The nanobody sits on a strand-rich face of a bacterial biotin--[acetyl-CoA-carboxylase] ligase, the enzyme that attaches biotin to a subunit of acetyl-CoA carboxylase. This face is mixed in character: greasy side chains lie along the strands, charged ones stand among them, and loops, including the chain's C-terminal end, form the rim. Structures and effects alike are computed, not measured: each effect reported here rests on how a structure prediction model scores the interface.

Target sequence: MPLGKPLLEFEELPSTNSYLLGNISLCSQHGLTVWTHKQTSGRGRAGRTFISPSNQVLTFSVVIHSGDSEDRLHLWALWSGLALFRSLSGKGLPNLRLKWPNDLLDGRRKLAGILVERGPWHQAGLNSLIIGIGLNVSGSASDFPTELKDKVTTLHAATGIVFSPKELLRKILDNLQIIIRELRADSSLKLLEEWQVASNIIGQLVGWDKDSLIQTGLVERLDPRGFPQIRVENGQLYTHIAGDLIHYDKM

Starting nanobody, numbered sequentially along the chain: QVQLVESGGGLVQAGGSLRLSCAASGLTISDYLMGWFRQAPGKEREFVAAILRSGSTIYADSVKGRFTISRDNSKNTQYLQMNSLKPEDTAVYYCAALKFGGTRRRNFFRYWGQGTQVTVSS

The predicted pose of the binder on its target:
């Protein structure tokens, strides 16, 4: 079933993910996509808010049916990130980069966020996944709240190019479809290697909270489940599976 | 005053080898995480290799199996042995030093060399 068929287009929704979470019959349709021109209550990972200044963010959710076990569902944020990265490669973004687990950046500024949630539909060993993507297309960082102006950018601000949101949507869904075919050909380790390259995550200095103390180390690789393996100063290897990861990617 | 001075760069044909050296003064390399980074024209600086105080090493995927980082504490010098060089290894290579600053510090590579050019011809 091709992704983006059917495509449900709305002028305004609270959240494209929330809309699908409330509609089990829509989630029974693999590839069904909800696109809104305005999102008034956008959501991010871990209870965060995703800010969508009016009509300048490509905001959509796509339904994916997956037989993946529950401990592998987070990989879909990585796969969706690869779809975004492939869609924007060669478009005048020399500093385009993925950030673990669910962000697309231009340098240090966020271009896109991804939110993967388990949908309400389940049958015959398949679960519905709802993959929400918000991509900053037009306008500039000045259109965002003051606290975000140093942390975000748009495709137009970064490239000077005017992009069609509908053409971007099609391209992203096409690249996600290609990734789904590659996953069926048992290529997940190769896709993770591509993700590592797209993020430059190996050798990044990172930090995380442990018992109210910040621990630090260098990322050595992603493990086969998509989690960072971090070499700490004493030589031990730590696998980060939960909580925020602080990126000290400036050299 | 801290200085990191790279040497050993140059022009080499694909498949060849080079050994880069980074001589340190004003710091003791055994107290630091030591690293190599590189920057090709028009690209961001990227990680190549690091050696931790423990002796553990980390390599970028693009160089794993071809490059070896090492250090000689008695000479206060770190090295990058580069084998099986490819044209895509062409870049300015920088030596870097980081000292971890406790549990709440934002730890960055604090000191950088001026860089040495490596050019790999096909």
């Amino acid at each position: 079933m091709p992704l983006g068929k059917p495509l449900l287009e709305f002028e305004e929704l609270p959240s494209t993910n929330s809309y699908l979470l409330g509609n089990i019959s829509l989630c029974s349709q693999h590839g069904l996509t909800v696109w809104t021109h305005k999102q008034t209550s956008g959501r991010g990972r871990a209870g965060r808010t995703f800010i969508s200044p009016s009509n300048q963010v490509l905001t959509f959710s796509v339904v994916i049916h997956s037989g993946d076990s529950e401990d592998r569902l987070h990989l879909w944020a990585l796969w969706s990130g690869l779809a975004l990265f492939r869609s924007l490669s060669g478009k005048g973004l020399p500093n385009l980069r993925l950030k673990w687990p669910n962000d697309l950046l231009d340098g240090r500024r966020k271009l896109a966020g991804i939110l993967v949630e388990r949908g309400p539909w389940h049958q015959a060993g398949l679960n519905s996944l709802i993959i929400g993507i918000g991509l900053n297309v037009s306008g500039s960082a000045s259109d965002f709240p003051t606290e975000l102006k140093d942390k975000v950018t748009t495709l137009h601000a970064a490239t000077g190019i005017v992009f069609s949101p509908k053409e971007l949507l099609r391209k992203i869904l096409d690249n996600l479809q290609i990734i789904i075919r590659e996953l069926r050909a048992d290529s997940s380790l190769k896709l993770l290697e591509e993700w590592q390259v797209a993020s430059n995550i190996i050798g990044q200095l990172v930090g995380w909270d442990k018992d109210s103390l910040i621990q630090t180390g260098l990322v050595e690789r992603l493990d086969p489940r998509g989690f960072p393996q971090i070499r700490v100063e004493n030589g031990q290897l730590y696998t980060h599976i939960a909580g925020d990861l602080i990126h000290y990617d400036k050299m | 005053q801290v200085q990191l001075v790279e040497s050993g760069g140059g022009l080499v044909q694909a498949g060849g080898s080079l050994r880069l050296s980074c001589a340190a003064s004003g710091l003791t390399i055994s107290d630091y995480l030591m690293g190599w980074f590189r920057q090709a024209p028009g690209k961001e600086r990227e990680f190549v290799a690091a050696i931790l105080r423990s002796g553990s090493t980390i390599y970028a995927d693009s160089v794993k199996g071809r490059f070896t980082i090492s250090r000689d504490n008695s000479k206060n010098t770190q090295y990058l042995q580069m084998n099986s060089l490819k044209p895509e290894d062409t870049a300015v290579y920088y030596c870097a030093a980081l000292k971890f600053g406790g549990t709440r510090r934002r730890n960055f590579f604090r000191y950088w060399g001026q860089g040495t050019q490596v050019t790999v011809s096909s």

In the starting model, the binder's CDR2 lies over the target's Leu218, Glu220, Arg231 and Glu233. Its long CDR3 reaches Leu205, Leu213, Thr216, Glu233 and Tyr248. Framework residues fill in the edges, with Phe47 against the target's Ile202 and Gly203, and Phe37 and Trp112 against Met251. This is the first working design.

The first candidate carries isoleucine 58 to valine, in CDR2. The isoleucine packs against the target's Leu218, Glu220 and Arg231. With valine in its place, predicted binding is improved, and the candidate becomes the working design. Val58 keeps all three contacts. Elsewhere, the binder's Arg105 gains a hydrogen bond to Thr216 and a salt bridge with Glu233, Ser54 meets Asn234, and Leu98 lets go of Leu205. The contacts at position 58 itself do not explain the gain.

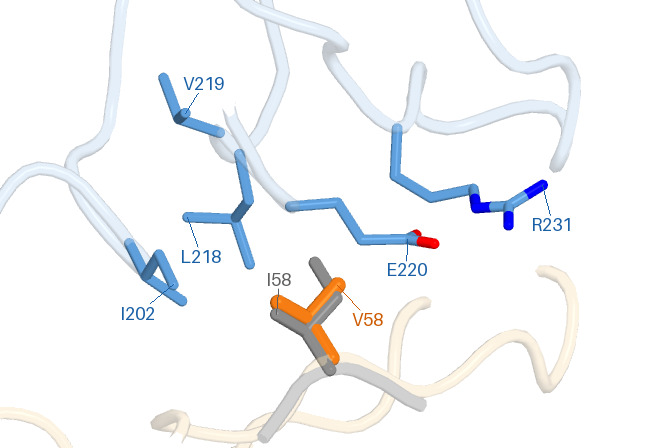
Isoleucine 58 to valine, near the target's Ile202, Leu218, Val219, Glu220 and Arg231; the old side chain is gray, the new one orange and the target's residues blue. These views use one predicted model apiece and draw its polar contacts as dashes; only those that persist from model to model count as bonds in the text.

Next comes serine 56 to arginine, also in CDR2. The serine is a small polar residue resting against the target's Arg231. Predicted binding is greatly reduced, and the working design stands. Arg56 still lies against Arg231, but now sets one positive charge beside another, and repulsion between them is a likely reason for the drop. The binder's Arg105 also loses both its hydrogen bond to Thr216 and its salt bridge with Glu233, although Arg53 forms a salt bridge with that same glutamate.

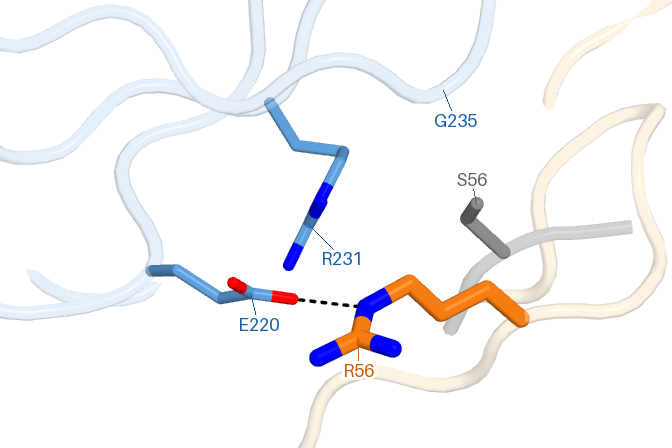
Serine 56 to arginine, with the target's Glu220, Arg231 and Gly235.

The following candidate changes phenylalanine 108 to valine in CDR3. The aromatic ring packs on the target's Leu205 and Tyr248. Here predicted binding is improved, so valine 108 is carried forward in the working design. The much smaller Val108 still reaches both residues, while the binder's Arg110 gives up its contact with Lys250. Perhaps a compact greasy side chain is all this spot needs, though the contacts alone do not show why it should do better than the ring.

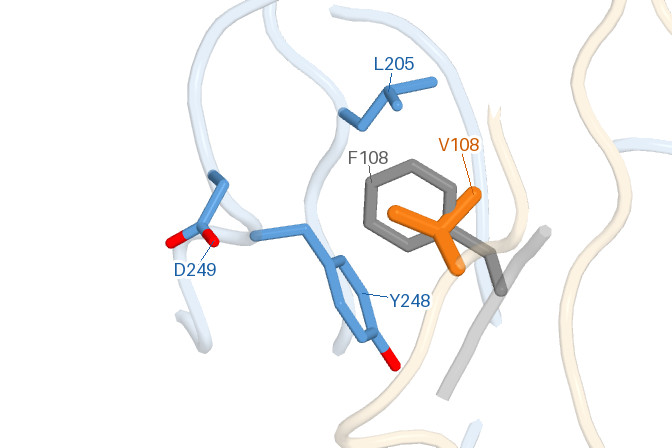
Phenylalanine 108 to valine, with the target's Leu205, Tyr248 and Asp249.

Position 56 returns with serine 56 to tyrosine, again starting from a serine that touches only Arg231 of the target. Predicted binding is reduced, and the substitution is dropped. On paper Tyr56 does more than the serine: it packs on Arg231 and adds a hydrogen bond to it. The added contacts therefore do not explain the loss; the tyrosine's greater bulk may be poorly accommodated here.

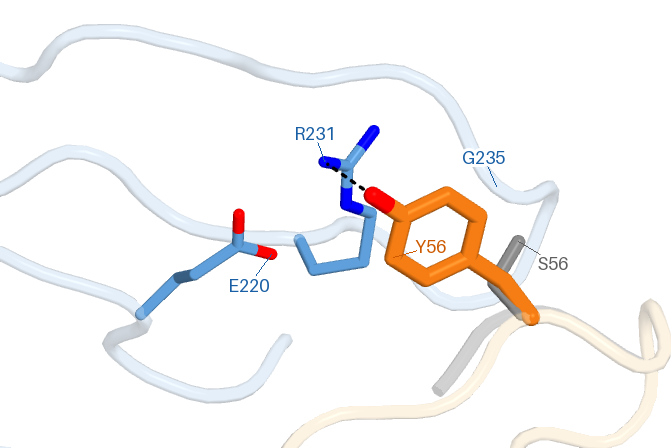
Serine 56 to tyrosine, with the target's Glu220, Arg231 and Gly235.

Arginine 105 to leucine tests a charged residue in CDR3. Arg105 pairs with the target's Glu233 through a salt bridge, and its backbone hydrogen-bonds to Tyr248. The predicted binding is essentially unchanged, and the working design keeps its arginine. Leu105 retains the backbone hydrogen bond and exchanges the salt bridge for packing on Ile214 and Thr216. A plausible reading is that the new greasy contact makes up for the lost charge pair.

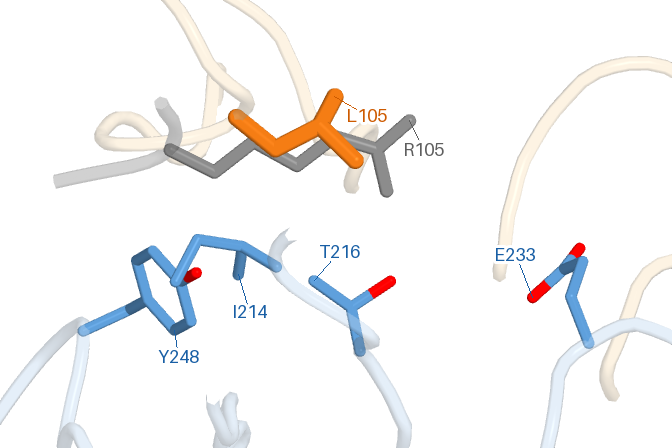
Arginine 105 to leucine, with the target's Ile214, Thr216, Glu233 and Tyr248.

Three substitutions arrive together in the next candidate: valine 58 to isoleucine, phenylalanine 100 to leucine, and asparagine 107 to aspartate. Val58 packs on the target's Leu218, Glu220 and Arg231; Phe100 spans Leu205, Thr216, Glu233 and Tyr248; Asn107 only grazes Tyr248. As a set they leave predicted binding reduced, and none is kept. Ile58 holds the same contacts as valine, and Asp107 still just grazes Tyr248, but Leu100 keeps only Glu233. The binder's Arg105 loses its salt bridge and backbone hydrogen bond, while Arg53 pairs with Glu233 and the backbone of Gly101 bonds to Thr216. Thinner CDR3 packing may contribute, but the set does not reveal which substitution matters.

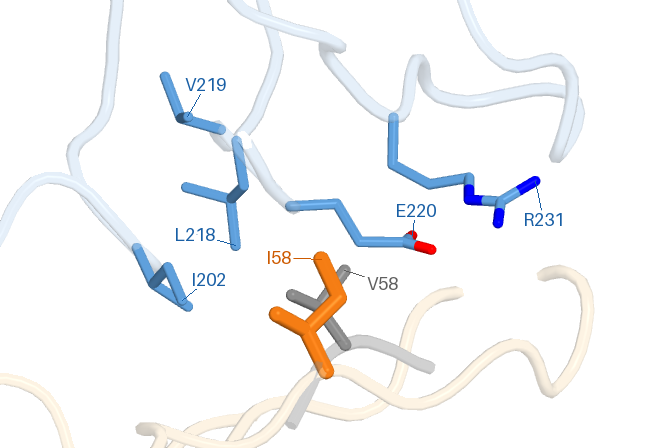
Valine 58 to isoleucine, with the target's Ile202, Leu218, Val219, Glu220 and Arg231.

Aspartate 31 to threonine lies in CDR1, where the aspartate has no steady contact with the target. Predicted binding is unchanged, and the working design stays as it is. Thr31 makes no steady contact either. The only difference listed nearby is that the binder's Lys64 no longer sits close to the like-charged Arg221. A residue that does not touch the target would be expected to matter little.

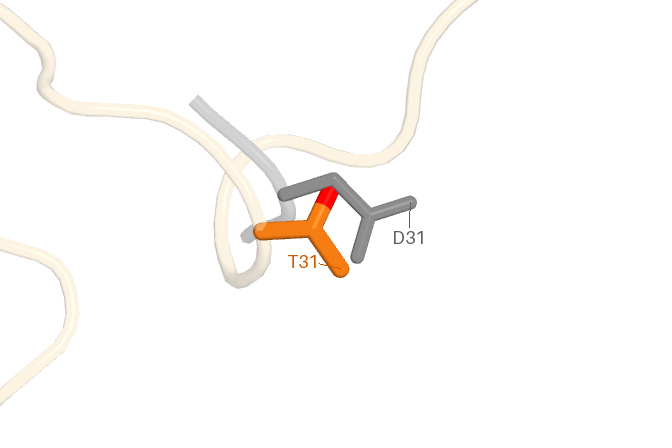
Aspartate 31 to threonine, with no target residue close enough to be drawn.

Another triple follows: valine 58 to methionine, tyrosine 59 to arginine, and asparagine 107 to histidine. Val58 has its usual three contacts, Tyr59 lightly touches the target's Ile202, and Asn107 brushes Tyr248. Predicted binding is reduced, so the working design is retained. Met58 still meets Leu218 and Glu220 but no longer Arg231, and the unaltered Ser56 also loses its contact with that arginine. Arg59 and His107 have no steady contact at all. Weaker packing around Arg231 is a reasonable suspect, though the three effects cannot be separated.

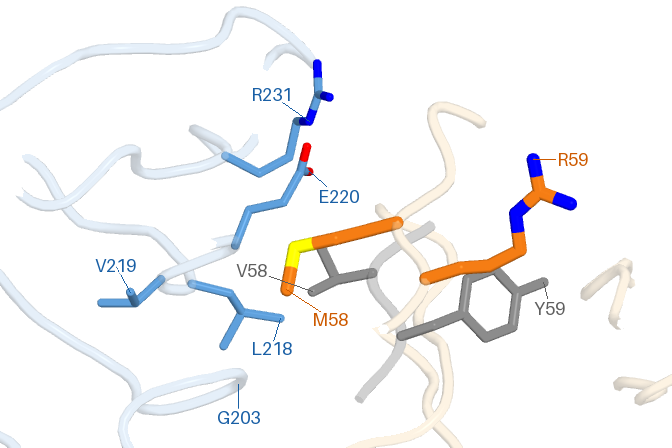
Valine 58 to methionine and tyrosine 59 to arginine, with the target's Gly203, Leu218, Val219, Glu220 and Arg231.

The next candidate combines leucine 52 to valine, arginine 106 to aspartate, and arginine 110 to lysine. Leu52 packs on the target's Arg231 and Glu233. Arg106 makes slight contact with Ile246 and Tyr248, while the side chain of Arg110 hydrogen-bonds to the backbone of Asp249 and packs on Met251. Predicted binding is about unchanged, and the working design is not replaced. Val52 keeps both of leucine's contacts, whereas Asp106 and Lys110 have none that are steady. Arg53 now pairs with Glu233, and Ser54 hydrogen-bonds to Glu233 and Gly235; against that, Val58 loses Leu218, Phe100 loses Tyr248 and Arg105 loses its salt bridge. The gains and losses may simply balance.

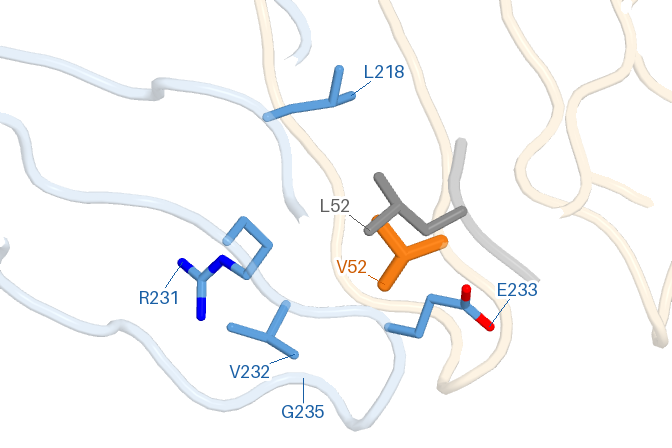
Leucine 52 to valine, with the target's Leu218, Arg231, Val232, Glu233 and Gly235.

Valine 58 to isoleucine now appears alone, from a valine seated on the target's Leu218, Glu220 and Arg231. Predicted binding is unchanged, and valine stays in the working design. Ile58 packs on the same three residues. Both side chains are branched and greasy and differ by a single carbon, which probably makes them interchangeable in this setting.

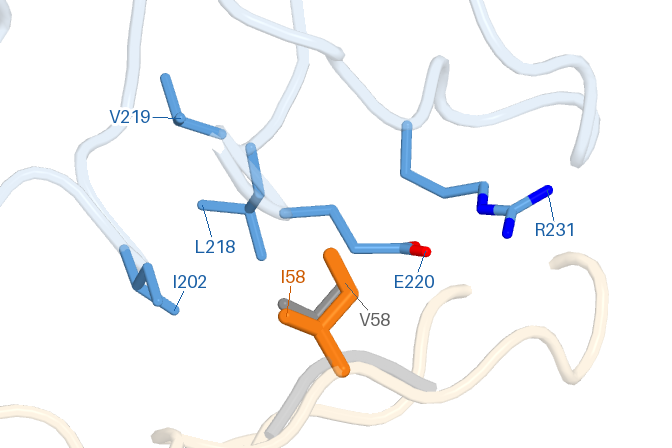
Valine 58 to isoleucine, with the target's Ile202, Leu218, Val219, Glu220 and Arg231.

Serine 56 to aspartate places a negative charge where the serine rests on the target's Arg231. Predicted binding is reduced, and serine remains. Asp56 packs on Arg231 and Gly235, yet no salt bridge with the arginine appears, and the binder's Arg105 loses its own with Glu233. Opposite charges ought to attract here, so the local contacts offer no clear explanation.

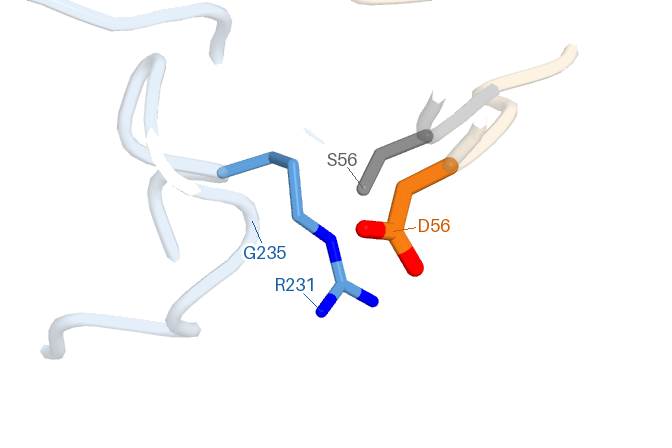
Serine 56 to aspartate, with the target's Arg231 and Gly235.

A further triple joins valine 58 to lysine, phenylalanine 100 to leucine, and arginine 106 to leucine. The valine packs on the target's Leu218, Glu220 and Arg231, the phenylalanine on Leu205, Thr216, Glu233 and Tyr248, and Arg106 barely meets Ile246 and Tyr248. Predicted binding is greatly reduced, and the working design is untouched. The binder also settles in a different pose. There, Lys58 pairs with Asp249, hydrogen-bonds to the backbone of Gly203 and packs on Leu205, while Leu106 finds Trp208, Asp209, Ile214 and Ile246, and Leu100 keeps only Thr216. A charged lysine is a poor stand-in for valine against Leu218, which may help to dislodge the original pose, but the combination leaves this open.

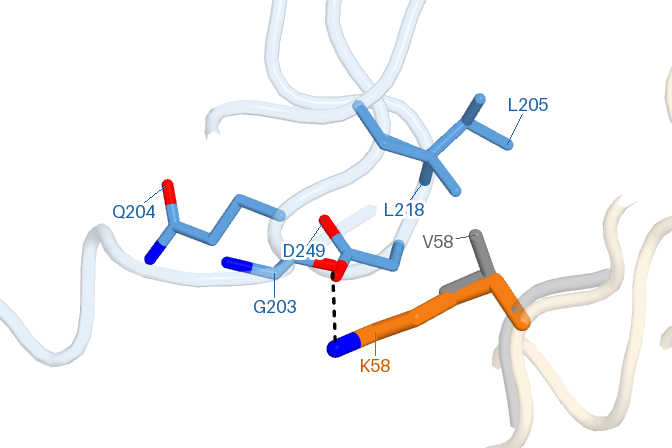
Valine 58 to lysine, with the old binder laid onto the new pose and the target's Gly203, Gln204, Leu205, Leu218 and Asp249.

Phenylalanine 100 to leucine is then taken by itself, from a ring that touches the target's Leu205, Thr216, Glu233 and Tyr248. Predicted binding is unchanged, and phenylalanine stays. Leu100 gives up only Glu233, and the binder's Arg104 gains a salt bridge with Asp209. Leucine is greasy too, which probably lets it cover most of the same ground. Since neither this substitution nor isoleucine 58 lowers the prediction alone, the earlier loss with aspartate 107 must come from that aspartate or from the combination.

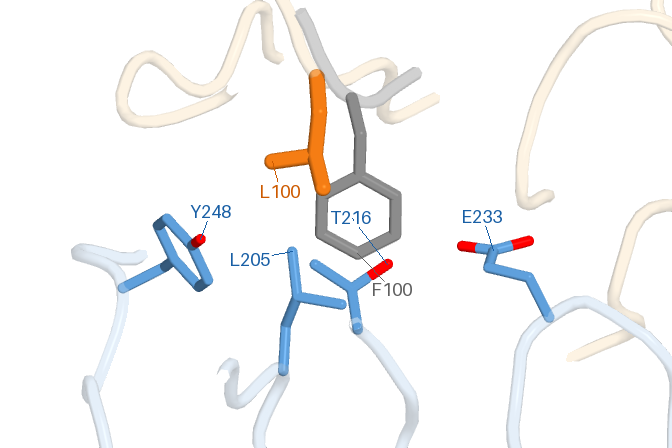
Phenylalanine 100 to leucine, with the target's Leu205, Thr216, Glu233 and Tyr248.

The next candidate brings valine 58 to isoleucine, leucine 98 to lysine, and phenylalanine 100 to tyrosine. Val58 and Phe100 have the contacts already described, and Leu98 packs on the target's Leu205 and Met251. Predicted binding is improved, and all three enter the working design. The pose shifts. Ile58 keeps its place, Lys98 stays on Leu205 and forms a salt bridge with Glu233, and Tyr100 now packs only on Glu233. Arg104 pairs with Asp209, and the backbones of Gly101 and Thr103 hydrogen-bond to Glu233 and Tyr248. The new charge pairing at Glu233 is a likely contributor; isoleucine 58 alone changes nothing, but the other two are not separated.

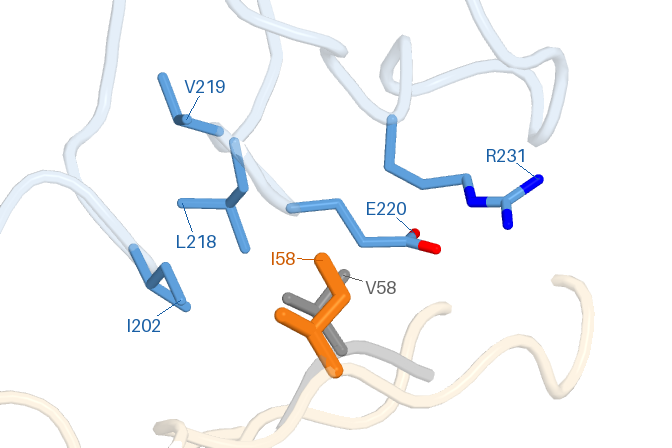
Valine 58 to isoleucine, with the target's Ile202, Leu218, Val219, Glu220 and Arg231.

Glycine 102 to methionine, arginine 104 to tryptophan, and phenylalanine 109 to tryptophan follow as a set in CDR3. Gly102 barely reaches the target's Ile214 and Thr216; Arg104 pairs with Asp209 and packs on Ile214 and Ile246; Phe109 packs on Leu205. Predicted binding is reduced, and the working design holds. Trp109 adds Leu218 to its contacts, but Met102 only grazes Thr216 and Trp104 only grazes Tyr248. An uncharged tryptophan cannot replace arginine's salt bridge with Asp209, a probable part of the loss, though the set does not isolate it.

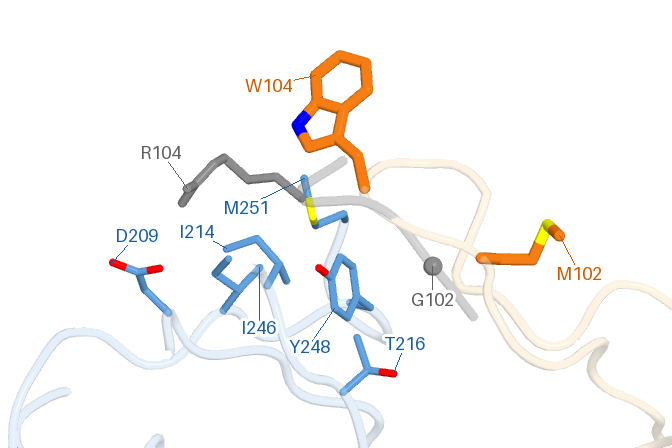
Arginine 104 to tryptophan and glycine 102 to methionine, with the target's Asp209, Ile214, Thr216, Ile246, Tyr248 and Met251.

The working design at this point is the best overall, and its predicted binding is greatly improved over the start. It differs from the start by lysine 98, tyrosine 100 and valine 108; position 58 has gone to valine and back to isoleucine. The model's confidence in this interface is moderate.

Best design: QVQLVESGGGLVQAGGSLRLSCAASGLTISDYLMGWFRQAPGKEREFVAAILRSGSTIYADSVKGRFTISRDNSKNTQYLQMNSLKPEDTAVYYCAAKKYGGTRRRNVFRYWGQGTQVTVSS

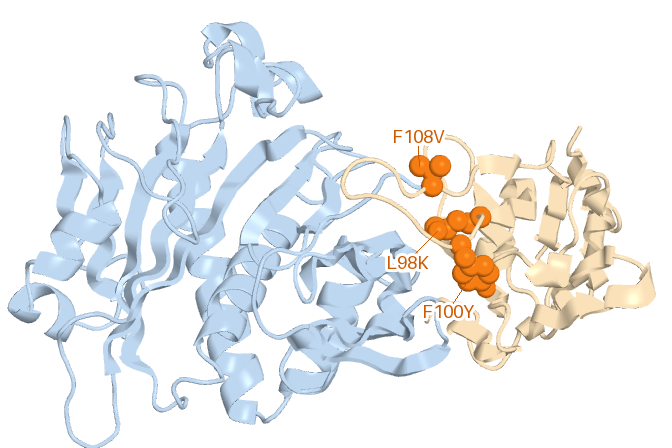
The whole final complex, with the target pale blue, the binder pale orange, and the side chains that differ from the start shown as orange spheres.

Taken together, the predictions favor a binder that matches this face's mixture of grease and charge. Position 58 wants a compact, branched, greasy side chain against the target's Leu218, Glu220 and Arg231; valine and isoleucine both serve, while methionine and lysine appear only in sets that lose. Position 56, beside Arg231, is best left as serine, since arginine, tyrosine and aspartate each lower the prediction alone, arginine most of all. At 108, near Leu205 and Tyr248, valine is favored over phenylalanine.

Charge seems most useful where it finds an opposite partner: lysine 98 with Glu233, and arginine 104 with Asp209. The support is indirect, because lysine 98 comes with tyrosine 100 and a shifted pose, and arginine 104 is replaced only within a set. Position 100 accepts leucine in place of phenylalanine, and position 105 accepts leucine in place of arginine, so neither original side chain looks essential. What to avoid, on these predictions, is a positive charge beside Arg231, and any assumption that more contacts mean a better binder: tyrosine 56 gains a hydrogen bond and still loses ground.